Editing a minibinder against a Hymenobacter DUF6252 protein

The target, a DUF6252 family protein from Hymenobacter, or possibly one domain of it: MFKILVLSLAGLLFGSCHTNEPSPSPESQLPPATQTGANTFGCLLNGQAFTPNGSDGSMGSNFIVTYDPTYNNGSLVIGAFRYTTPRDQSTFQRISMFTDNIHGVGVYPLTLLKHQEALFQDARKNCVFYPGDSHFRKGTLIITRLDAARGIISGTFDFTLYKPGCDSVVVTKGRFDKKL

The starting design, a minibinder of 67 residues: MERKGYKVEVYINGEFRFAYVSAEDKKELRKVFDGYTLLVEGPIPVPNMSDEELRESARRLERLRLQ

Folding the sequences together gives this model.
């Protein structure tokens, strides 16, 4: 007669054990760094996974790469946006990179120089990193595949942005793989 | 000869601004916005926009490059 109440308590304790399982690492939430034209983009933004999602109300995609091999010795522009809360425009964030002289597999600086830039936009924050501001920008874009015949461009990236009065923007473990 | 719809984003004053534009191809867009950093997606379907509306979007972006 006393054993029935104990069984009900044991069921509740088993449910509590699942709440202690460790969360997946932020990097494990990113797409793999492939070179197949998989149309993937991901990075860690201040240690948190950033992957494209949602729609900005346009007919365009949330991940776009524009590469023109005949302009400025290989003009590359990458843009990806997300919302941290679905359907909430105030949570819009965007990462952009643009670099000239992309002519093949290689290492390309992301600096304060014009056309070697990385950008971050955040709708909730009133910090803008204008070209020519005294803020600090540094980083690297690595092209791991550039295949004109198949229309594939792939690479990795990292960068840091900051200026006085604004939170730092630290992007690490960046990867993209795009079919052009 | 045939004009298509594109989404064009132009980098102006620290941010990308976009419009839908009408062009024959991406080479025309590059020439129209020479000297600007662009993200171009297309050709895209732009239902419910007339050719006139697409051309006006392109004129708006072109006027911004003159500032």
């Amino acid at each position: 007669m006393f054993k029935i109440l104990v069984l009900s308590l044991a069921g509740l304790l088993f449910g509590s054990c699942h709440t202690n399982e460790p969360s997946p690492s932020p990097e494990s939430q990113l797409p793999p760094a492939t070179q197949t034209g998989a149309n993937t983009f991901g990075c860690l933004l201040n240690g948190q996974a950033f992957t494209p999602n949602g729609s900005d109300g346009s007919m365009g995609s949330n991940f776009i790469v524009t590469y023109d091999p005949t302009y400025n010795n290989g003009s590359l522009v990458i843009g990806a946006f997300r919302y941290t809360t679905p359907r909430d425009q105030s949570t819009f964030q965007r990462i952009s990179m643009f670099t000239d002289n992309i002519h093949g597999v290689g290492v390309y600086p992301l600096t304060l120089l014009k056309h070697q830039e990385a950008l971050f936009q955040d709708a909730r924050k009133n910090c803008v990193f204008y070209p020519g501001d005294s803020h600090f920008r540094k980083g690297t874009l690595i092209i791991t595949r550039l295949d004109a015949a198949r229309g594939i461009i792939s690479g990795t990236f990292d960068f840091t942005l900051y200026k006085p009065g604004c939170d730092s923007v630290v992007v690490t473990k960046g990867r993209f793989d795009k079919k052009l | 000869m045939e004009r298509k719809g594109y989404k064009v984003e132009v980098y102006i004053n620290g941010e990308f601004r976009f419009a839908y534009v009408s062009a024959e191809d991406k080479k025309e867009l590059r020439k129209v916005f020479d000297g600007y950093t662009l993200l171009v997606e297309g050709p895209i379907p732009v239902p419910n926009m007339s050719d006139e509306e697409l051309r006006e979007s392109a004129r708006r972006l072109e006027r911004l490059r003159l500032q």

The site on the target is a stretch of β-sheet and the loops around it. The strands present nonpolar side chains, including Ile64, Val77, Phe98 and Leu119, along with polar Thr66 and positively charged Arg94. One loop runs from Asp56 through Ser58 and Met59 to Ser61, and others supply Tyr71 and Pro131. The binder meets this surface with three strands, adjoining loops and one residue of its first helix.

Every structure and outcome we discuss comes from computation, and none from measurement. Each round edits the best design so far, which we call the incumbent, and is compared with it.

1. We begin with p.Glu9Tyr/p.Arg30Val, which scores below the incumbent. In the starting design, Glu9 on the binder's first strand forms a salt bridge with the target's Arg94, while Arg30 on its first helix rests against the target's Tyr71. Tyrosine lacks the charge for that bridge, and valine is much shorter than arginine. The variant has no reliable docked position, and because the edits come together, we cannot divide the cost between them. We keep the starting design.

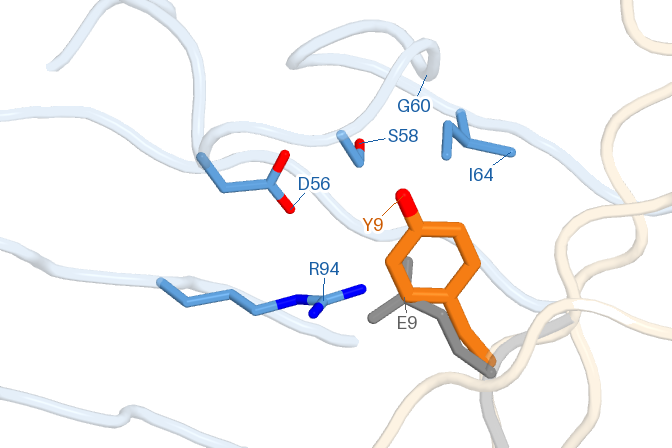
The p.Glu9Tyr edit, laid onto the earlier pose near target Asp56, Ser58, Ile64 and Arg94, with the old side chain gray, the new one orange and target residues blue, as in all the close-ups. Only one of the repeated predictions is pictured each time, with dashes for its possible hydrogen bonds; the text follows the consensus of the predictions, so the two can differ.

2. With p.Thr37Ile, predicted binding is improved. This binder loop residue lies against the target's Val77 and Phe98 both before and after the edit. Isoleucine keeps threonine's branched shape but replaces its hydroxyl with hydrocarbon, which plausibly suits two nonpolar partners better. The gain comes despite some shuffling elsewhere: binder Tyr11 leaves target Phe98, binder Phe16 leaves target Val77, and binder Glu9 now sits near the like charge of target Asp56. The Ile37 design becomes the incumbent.

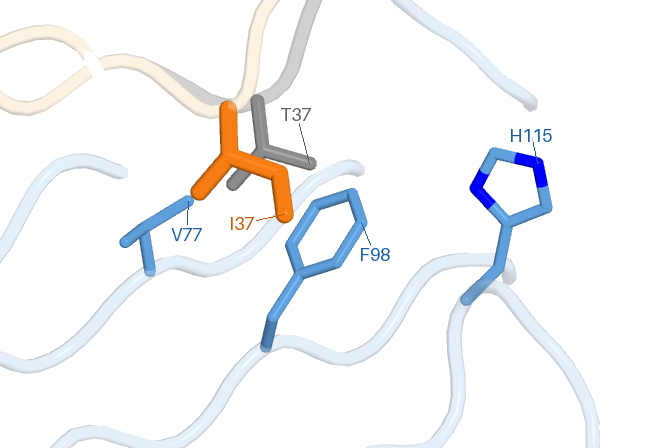
The p.Thr37Ile edit with target Val77, Phe98 and His115.

3. The edit p.Val40Gln is predicted to destabilize the complex severely. Val40, on the binder's third strand, makes a backbone hydrogen bond to the target's Thr66 and also nestles against it. Glutamine has the same backbone groups, yet the variant cannot be placed on the target with confidence. Valine favors an extended strand, so a longer, flexible, polar side chain may both loosen the strand and fit less well against the threonine. Val40 stays.

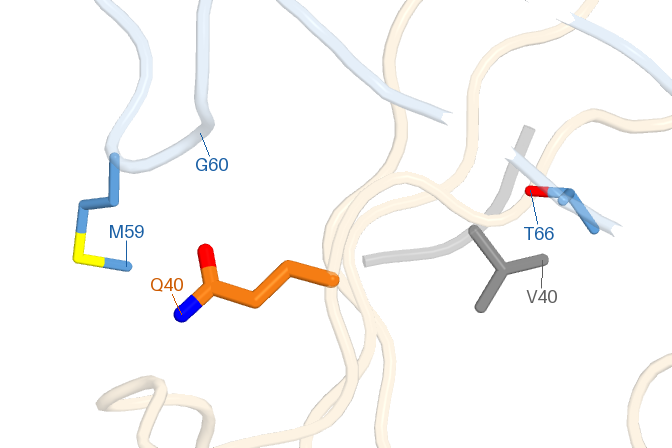
The p.Val40Gln edit, overlaid on the earlier pose, with target Met59, Gly60 and Thr66.

4. Next is p.Phe16Leu, and predicted affinity falls sharply. In the incumbent, this ring on the binder's second strand lies against the target's Arg94 and Ser96. With leucine, no dependable pose emerges. Leucine is hydrophobic too, so we infer that shape matters here: a flat aromatic face can lie along an arginine side chain in a way that a branched aliphatic group cannot. The edit is dropped.

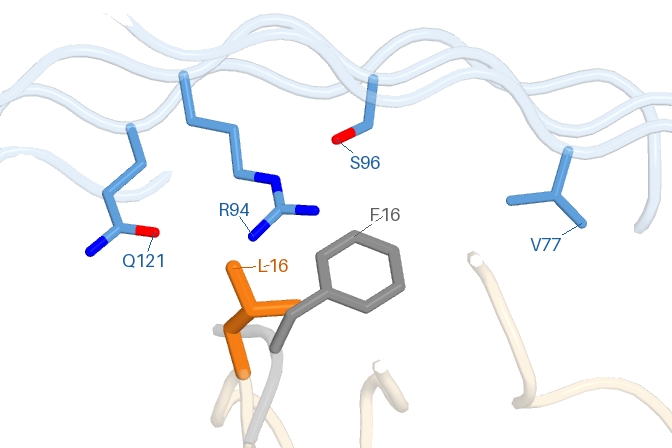
The p.Phe16Leu edit, overlaid on the earlier pose, with target Val77, Arg94, Ser96 and Gln121.

5. For p.Arg3Lys, predicted affinity rises substantially. Position 3 is in a loop near the binder's amino terminus, and neither arginine nor lysine keeps up any contact with the target. The positive charge is also conserved. The one new contact is elsewhere, between binder Ile44 and target Met59. An indirect effect on the binder's conformation is possible, but the contacts do not explain a gain this large. Lys3 is carried forward.

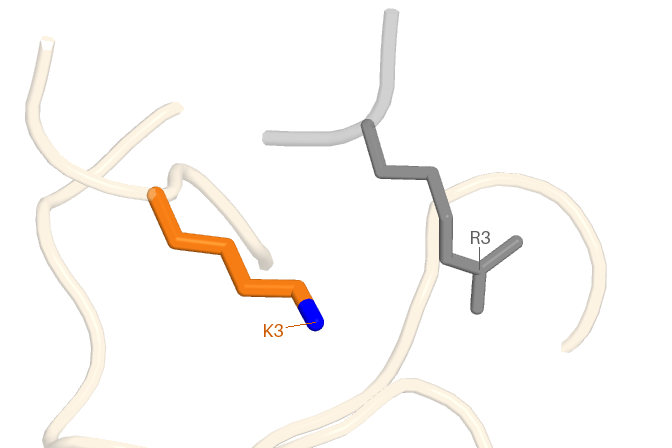
The p.Arg3Lys edit, with the old binder laid onto the new pose and no target residue close enough to be drawn.

6. The variant p.Pro45Met scores far below the incumbent. Pro45, in a binder loop, only grazes the target's Met59, and methionine does no more than that. Elsewhere, binder Tyr11 trades target Leu119 for Tyr130, and binder Phe16 loses target Ser96. Binder Asp34 gains a salt bridge to target Lys114, and binder Glu9 is no longer close to target Asp56, but these seemingly favorable changes do not rescue the design. Proline restricts the backbone, so its job may be to hold the loop in shape. We retain it.

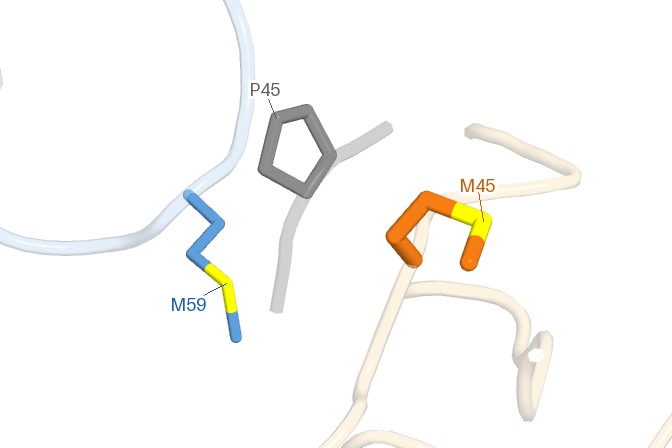
The p.Pro45Met edit with target Met59.

7. Now take p.Glu9Gln, which is predicted to diminish binding greatly. The binder's Glu9 has mixed surroundings, with a salt bridge to the target's Arg94 and a like charge nearby in the target's Asp56. Glutamine keeps nearly the same size and shape while removing the charge, and the docking becomes uncertain. This suggests that the attraction to the arginine is worth more than any relief from repulsion. The incumbent stands.

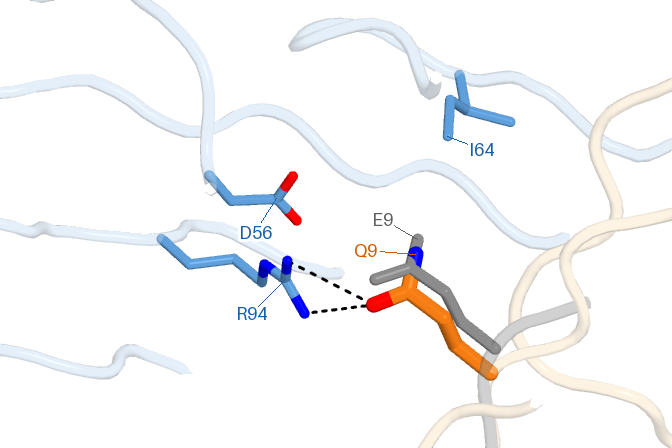
The p.Glu9Gln edit with target Asp56, Ile64 and Arg94.

8. At the same position, p.Glu9Asp also leaves predicted binding much reduced. Aspartate keeps the negative charge but is one methylene shorter, and the salt bridge to the target's Arg94 dwindles to a marginal touch. The pose shifts, and three other contacts go: binder Tyr11 with target Leu119, binder Phe16 with target Ser96, and the hydrogen bond from binder Asp34 to target Tyr71. Apparently the charge has to be delivered at the right distance. Glutamate remains.

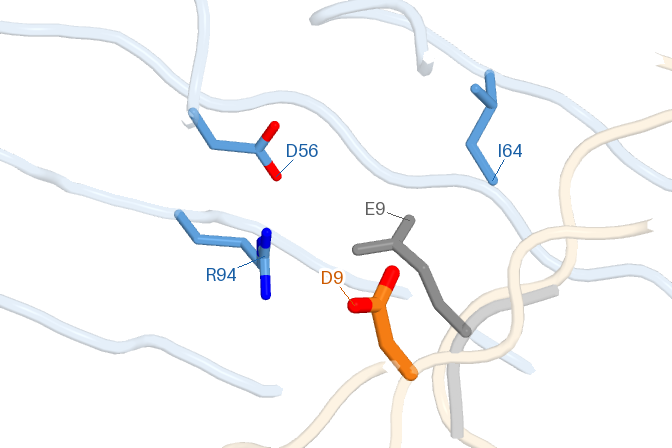
The p.Glu9Asp edit with target Asp56, Ile64 and Arg94.

9. With p.Asp34Met, predicted affinity falls steeply. Asp34 sits in the binder loop after the first helix and hydrogen-bonds to the target's Tyr71. A carboxylate is a good acceptor for a tyrosine hydroxyl, whereas methionine's sulfur is a poor one. The variant finds no trustworthy placement, perhaps because that bond is lost, or because the short polar side chain also helps shape the loop. We keep Asp34.

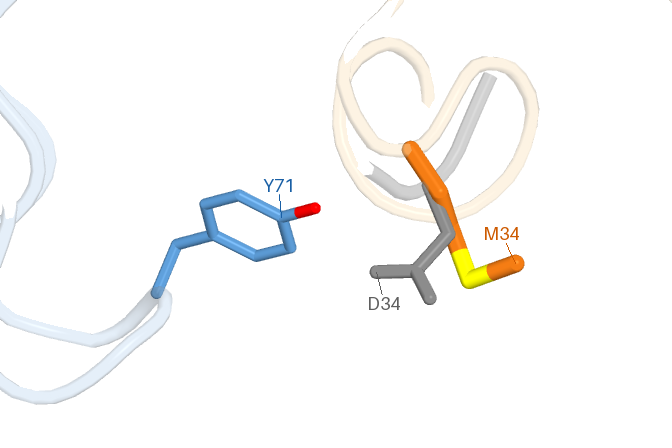
The p.Asp34Met edit, overlaid on the earlier pose, with target Tyr71.

10. The edit p.Glu9Leu scores well below the incumbent, by a large margin. Leucine cannot replace the binder's salt bridge to the target's Arg94, and it brings a nonpolar group to a spot between that arginine and the target's Asp56. The modelled complex has no convincing pose. Tyrosine, glutamine, aspartate and leucine each lack glutamate's charge or its reach, which is the simplest reading of their results. The edit is discarded.

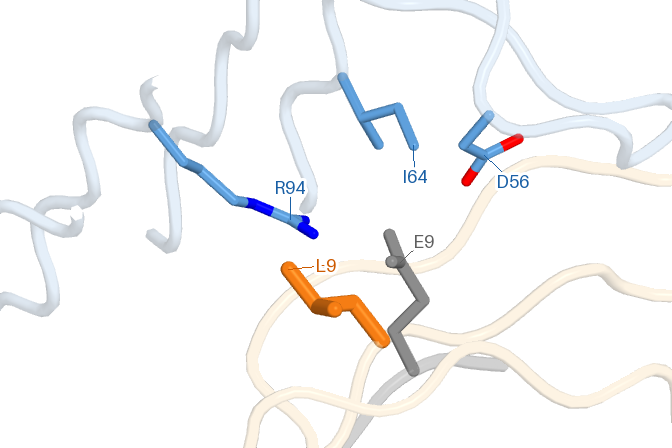
The p.Glu9Leu edit, overlaid on the earlier pose, with target Asp56, Ile64 and Arg94.

11. We turn to p.Lys7Glu, which is predicted to destabilize the complex strongly. Lys7, on the binder's first strand, forms a salt bridge with the target's Asp56, and it both hydrogen-bonds to and lies along the target's Ser58. With the charge reversed, the binder's position is unresolved. The likely reason is that an attraction has become a repulsion, in a region that already holds the binder's own Glu9. Lys7 stays.

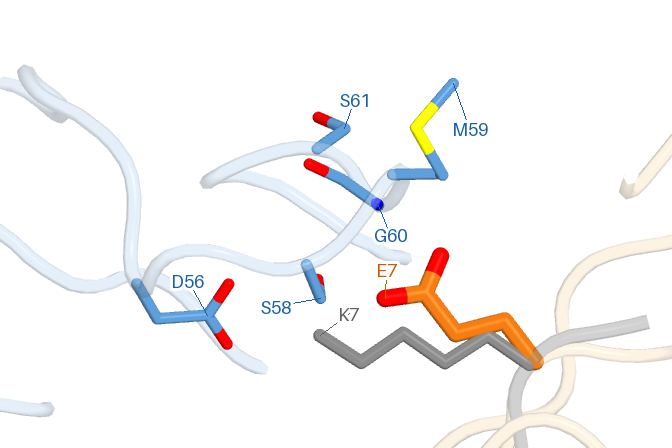
The p.Lys7Glu edit, overlaid on the earlier pose, with the target loop residues Asp56, Ser58, Met59, Gly60 and Ser61.

12. Under p.Lys7Thr/p.Glu41Gln, predicted binding is greatly reduced. Threonine is too short and too neutral to reproduce the binder lysine's bridge to the target's Asp56. Glu41, on the binder's third strand, lies against the target's Gly60, Ser61 and Ile64 and hydrogen-bonds to the backbone of that serine. Glutamine could in principle accept such a bond, but the variant has no secure pose in which to check. Losing Lys7 would fit the previous round, although neither edit is isolated here. Neither is kept.

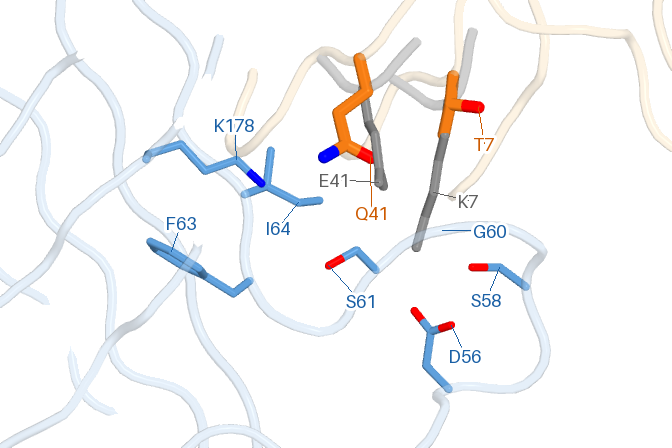
The p.Lys7Thr/p.Glu41Gln edits, overlaid on the earlier pose, with target residues including Asp56, Ser58, Gly60, Ser61 and Ile64.

13. The pair p.Phe18Trp/p.Glu41Asp is predicted to boost binding. On the binder's second strand, tryptophan presents a larger ring to the target's Ser58, the same partner phenylalanine had. Binder Asp41 preserves the hydrogen bond to the backbone of target Ser61 and the contact with target Ile64, though it no longer leans on target Gly60 and Ser61. Packing is also lost between binder Tyr20 and target Met59, binder Leu39 and target Gly79, and binder Val40 and target Thr66. The contacts offer no clear reason for the gain, and we cannot credit either edit alone. Both enter the incumbent.

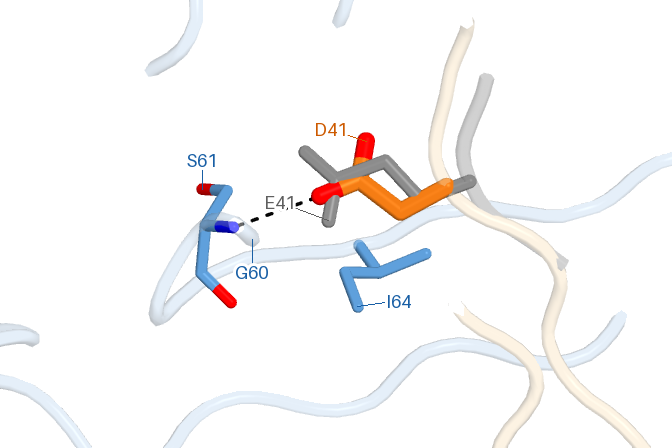
The p.Glu41Asp edit with target Gly60, Ser61 and Ile64.

14. After p.Arg30Pro, predicted affinity falls a long way. The binder's Arg30 rests against the ring of the target's Tyr71, and the proline variant has no well-defined docking. Proline, like the valine of round 1, lacks arginine's reach. It also lacks the backbone amide hydrogen that helices rely on, so a distorted helix could matter as much as the missing contact. Arg30 is retained.

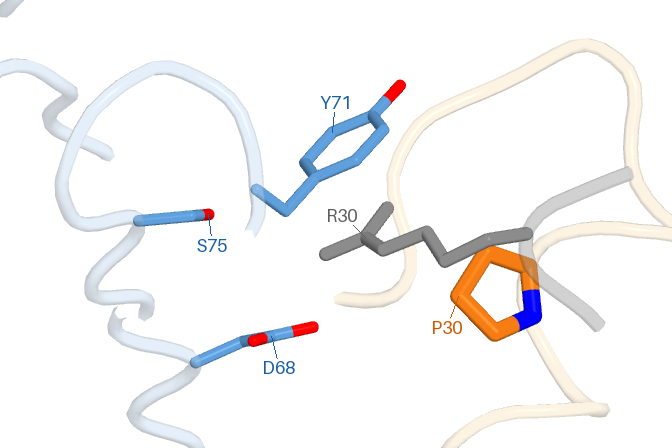
The p.Arg30Pro edit, overlaid on the earlier pose, with target Asp68, Tyr71 and Ser75.

15. The combination p.Phe16Lys/p.Asp41His scores far below the incumbent. By now the binder's Phe16 touches the target's Arg94, Ser96 and Leu119, so lysine would remove the ring and put a positive charge beside an arginine. At binder position 41, histidine replaces the small carboxylate that bonds to the backbone of target Ser61 and touches target Ile64. No credible pose results, and either edit or both could be responsible. The incumbent is unchanged.

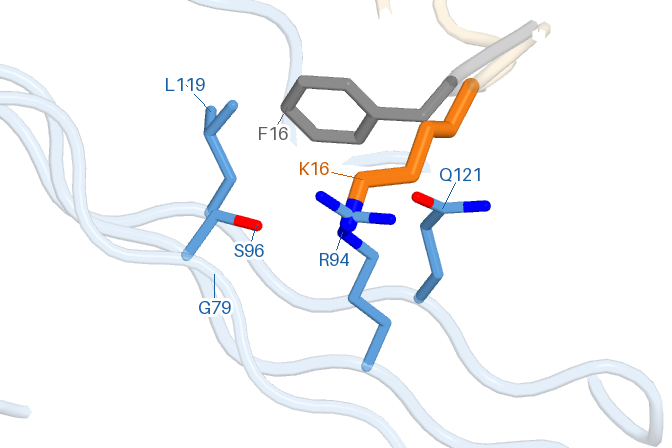
The p.Phe16Lys edit, overlaid on the earlier pose, with target Gly79, Arg94, Ser96, Leu119 and Gln121.

16. With p.Phe16Gln, predicted binding is reduced. Binder Gln16 still lies against the target's Arg94 and adds a hydrogen bond to it, but gives up the ring's contacts with target Ser96 and Leu119. Elsewhere, binder Arg30 gains a hydrogen bond to target Tyr71, binder Val40 regains its packing on target Thr66, and binder Leu39 loses target Ile78. Glutamine's flat amide may partly stand in for the ring beside the arginine, which leucine could not do, while covering less surface. We keep Phe16.

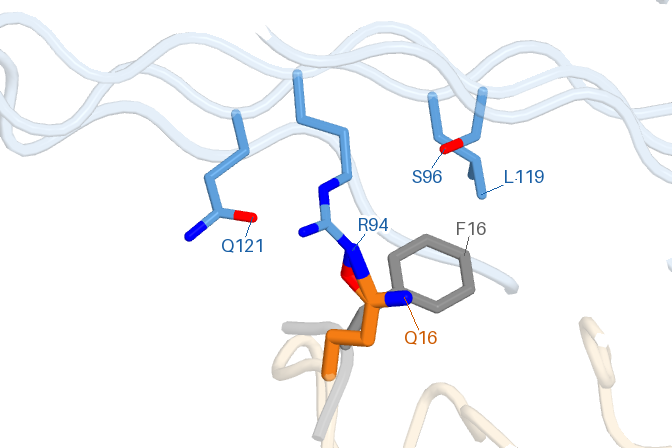
The p.Phe16Gln edit with target Arg94, Ser96, Leu119 and Gln121.

The best design overall is the one from round 13, carrying p.Arg3Lys/p.Phe18Trp/p.Thr37Ile/p.Glu41Asp. It scores far above the starting design, and its interface is predicted with confidence.

Its sequence is: MEKKGYKVEVYINGEFRWAYVSAEDKKELRKVFDGYILLVDGPIPVPNMSDEELRESARRLERLRLQ

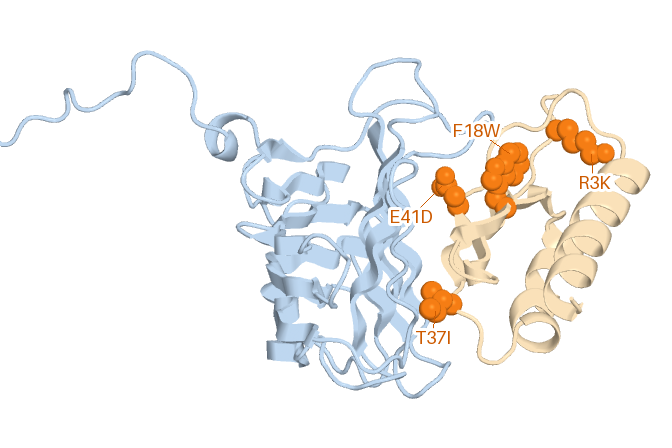
The whole final complex, with the target pale blue, the binder pale orange and the side chains that differ from the start as orange spheres.

So what does this target want from a binder? The predictions favor complementary charges on the first strand: lysine at binder position 7 for the target's Asp56, and glutamate, with its full length, at position 9 for the target's Arg94. They favor a broad aromatic ring at binder position 16, across the target's Arg94, Ser96 and Leu119. At binder position 37 they favor nonpolar isoleucine, which in the final model touches the target's Val77, Phe98 and Pro131. The target's Tyr71 is best served by the binder's long Arg30 and hydrogen-bonding Asp34, and the target's Thr66 by the binder's compact, strand-forming Val40.

Binder Trp18 and Asp41, facing the target's Ser58 and Ser61, are favored only as a pair, and binder Lys3 is favored for reasons the contacts leave open. The binder's Tyr11, Tyr20, Gly35, Leu39 and Ile44 also meet the target, but their preferences are untested. The predictions argue against reversing the binder's charge at position 7, neutralizing or shortening its Glu9, replacing its ring at 16, putting proline in its helix at 30, or swapping out its Asp34, Val40 or Pro45 for the longer, flexible side chains tried here.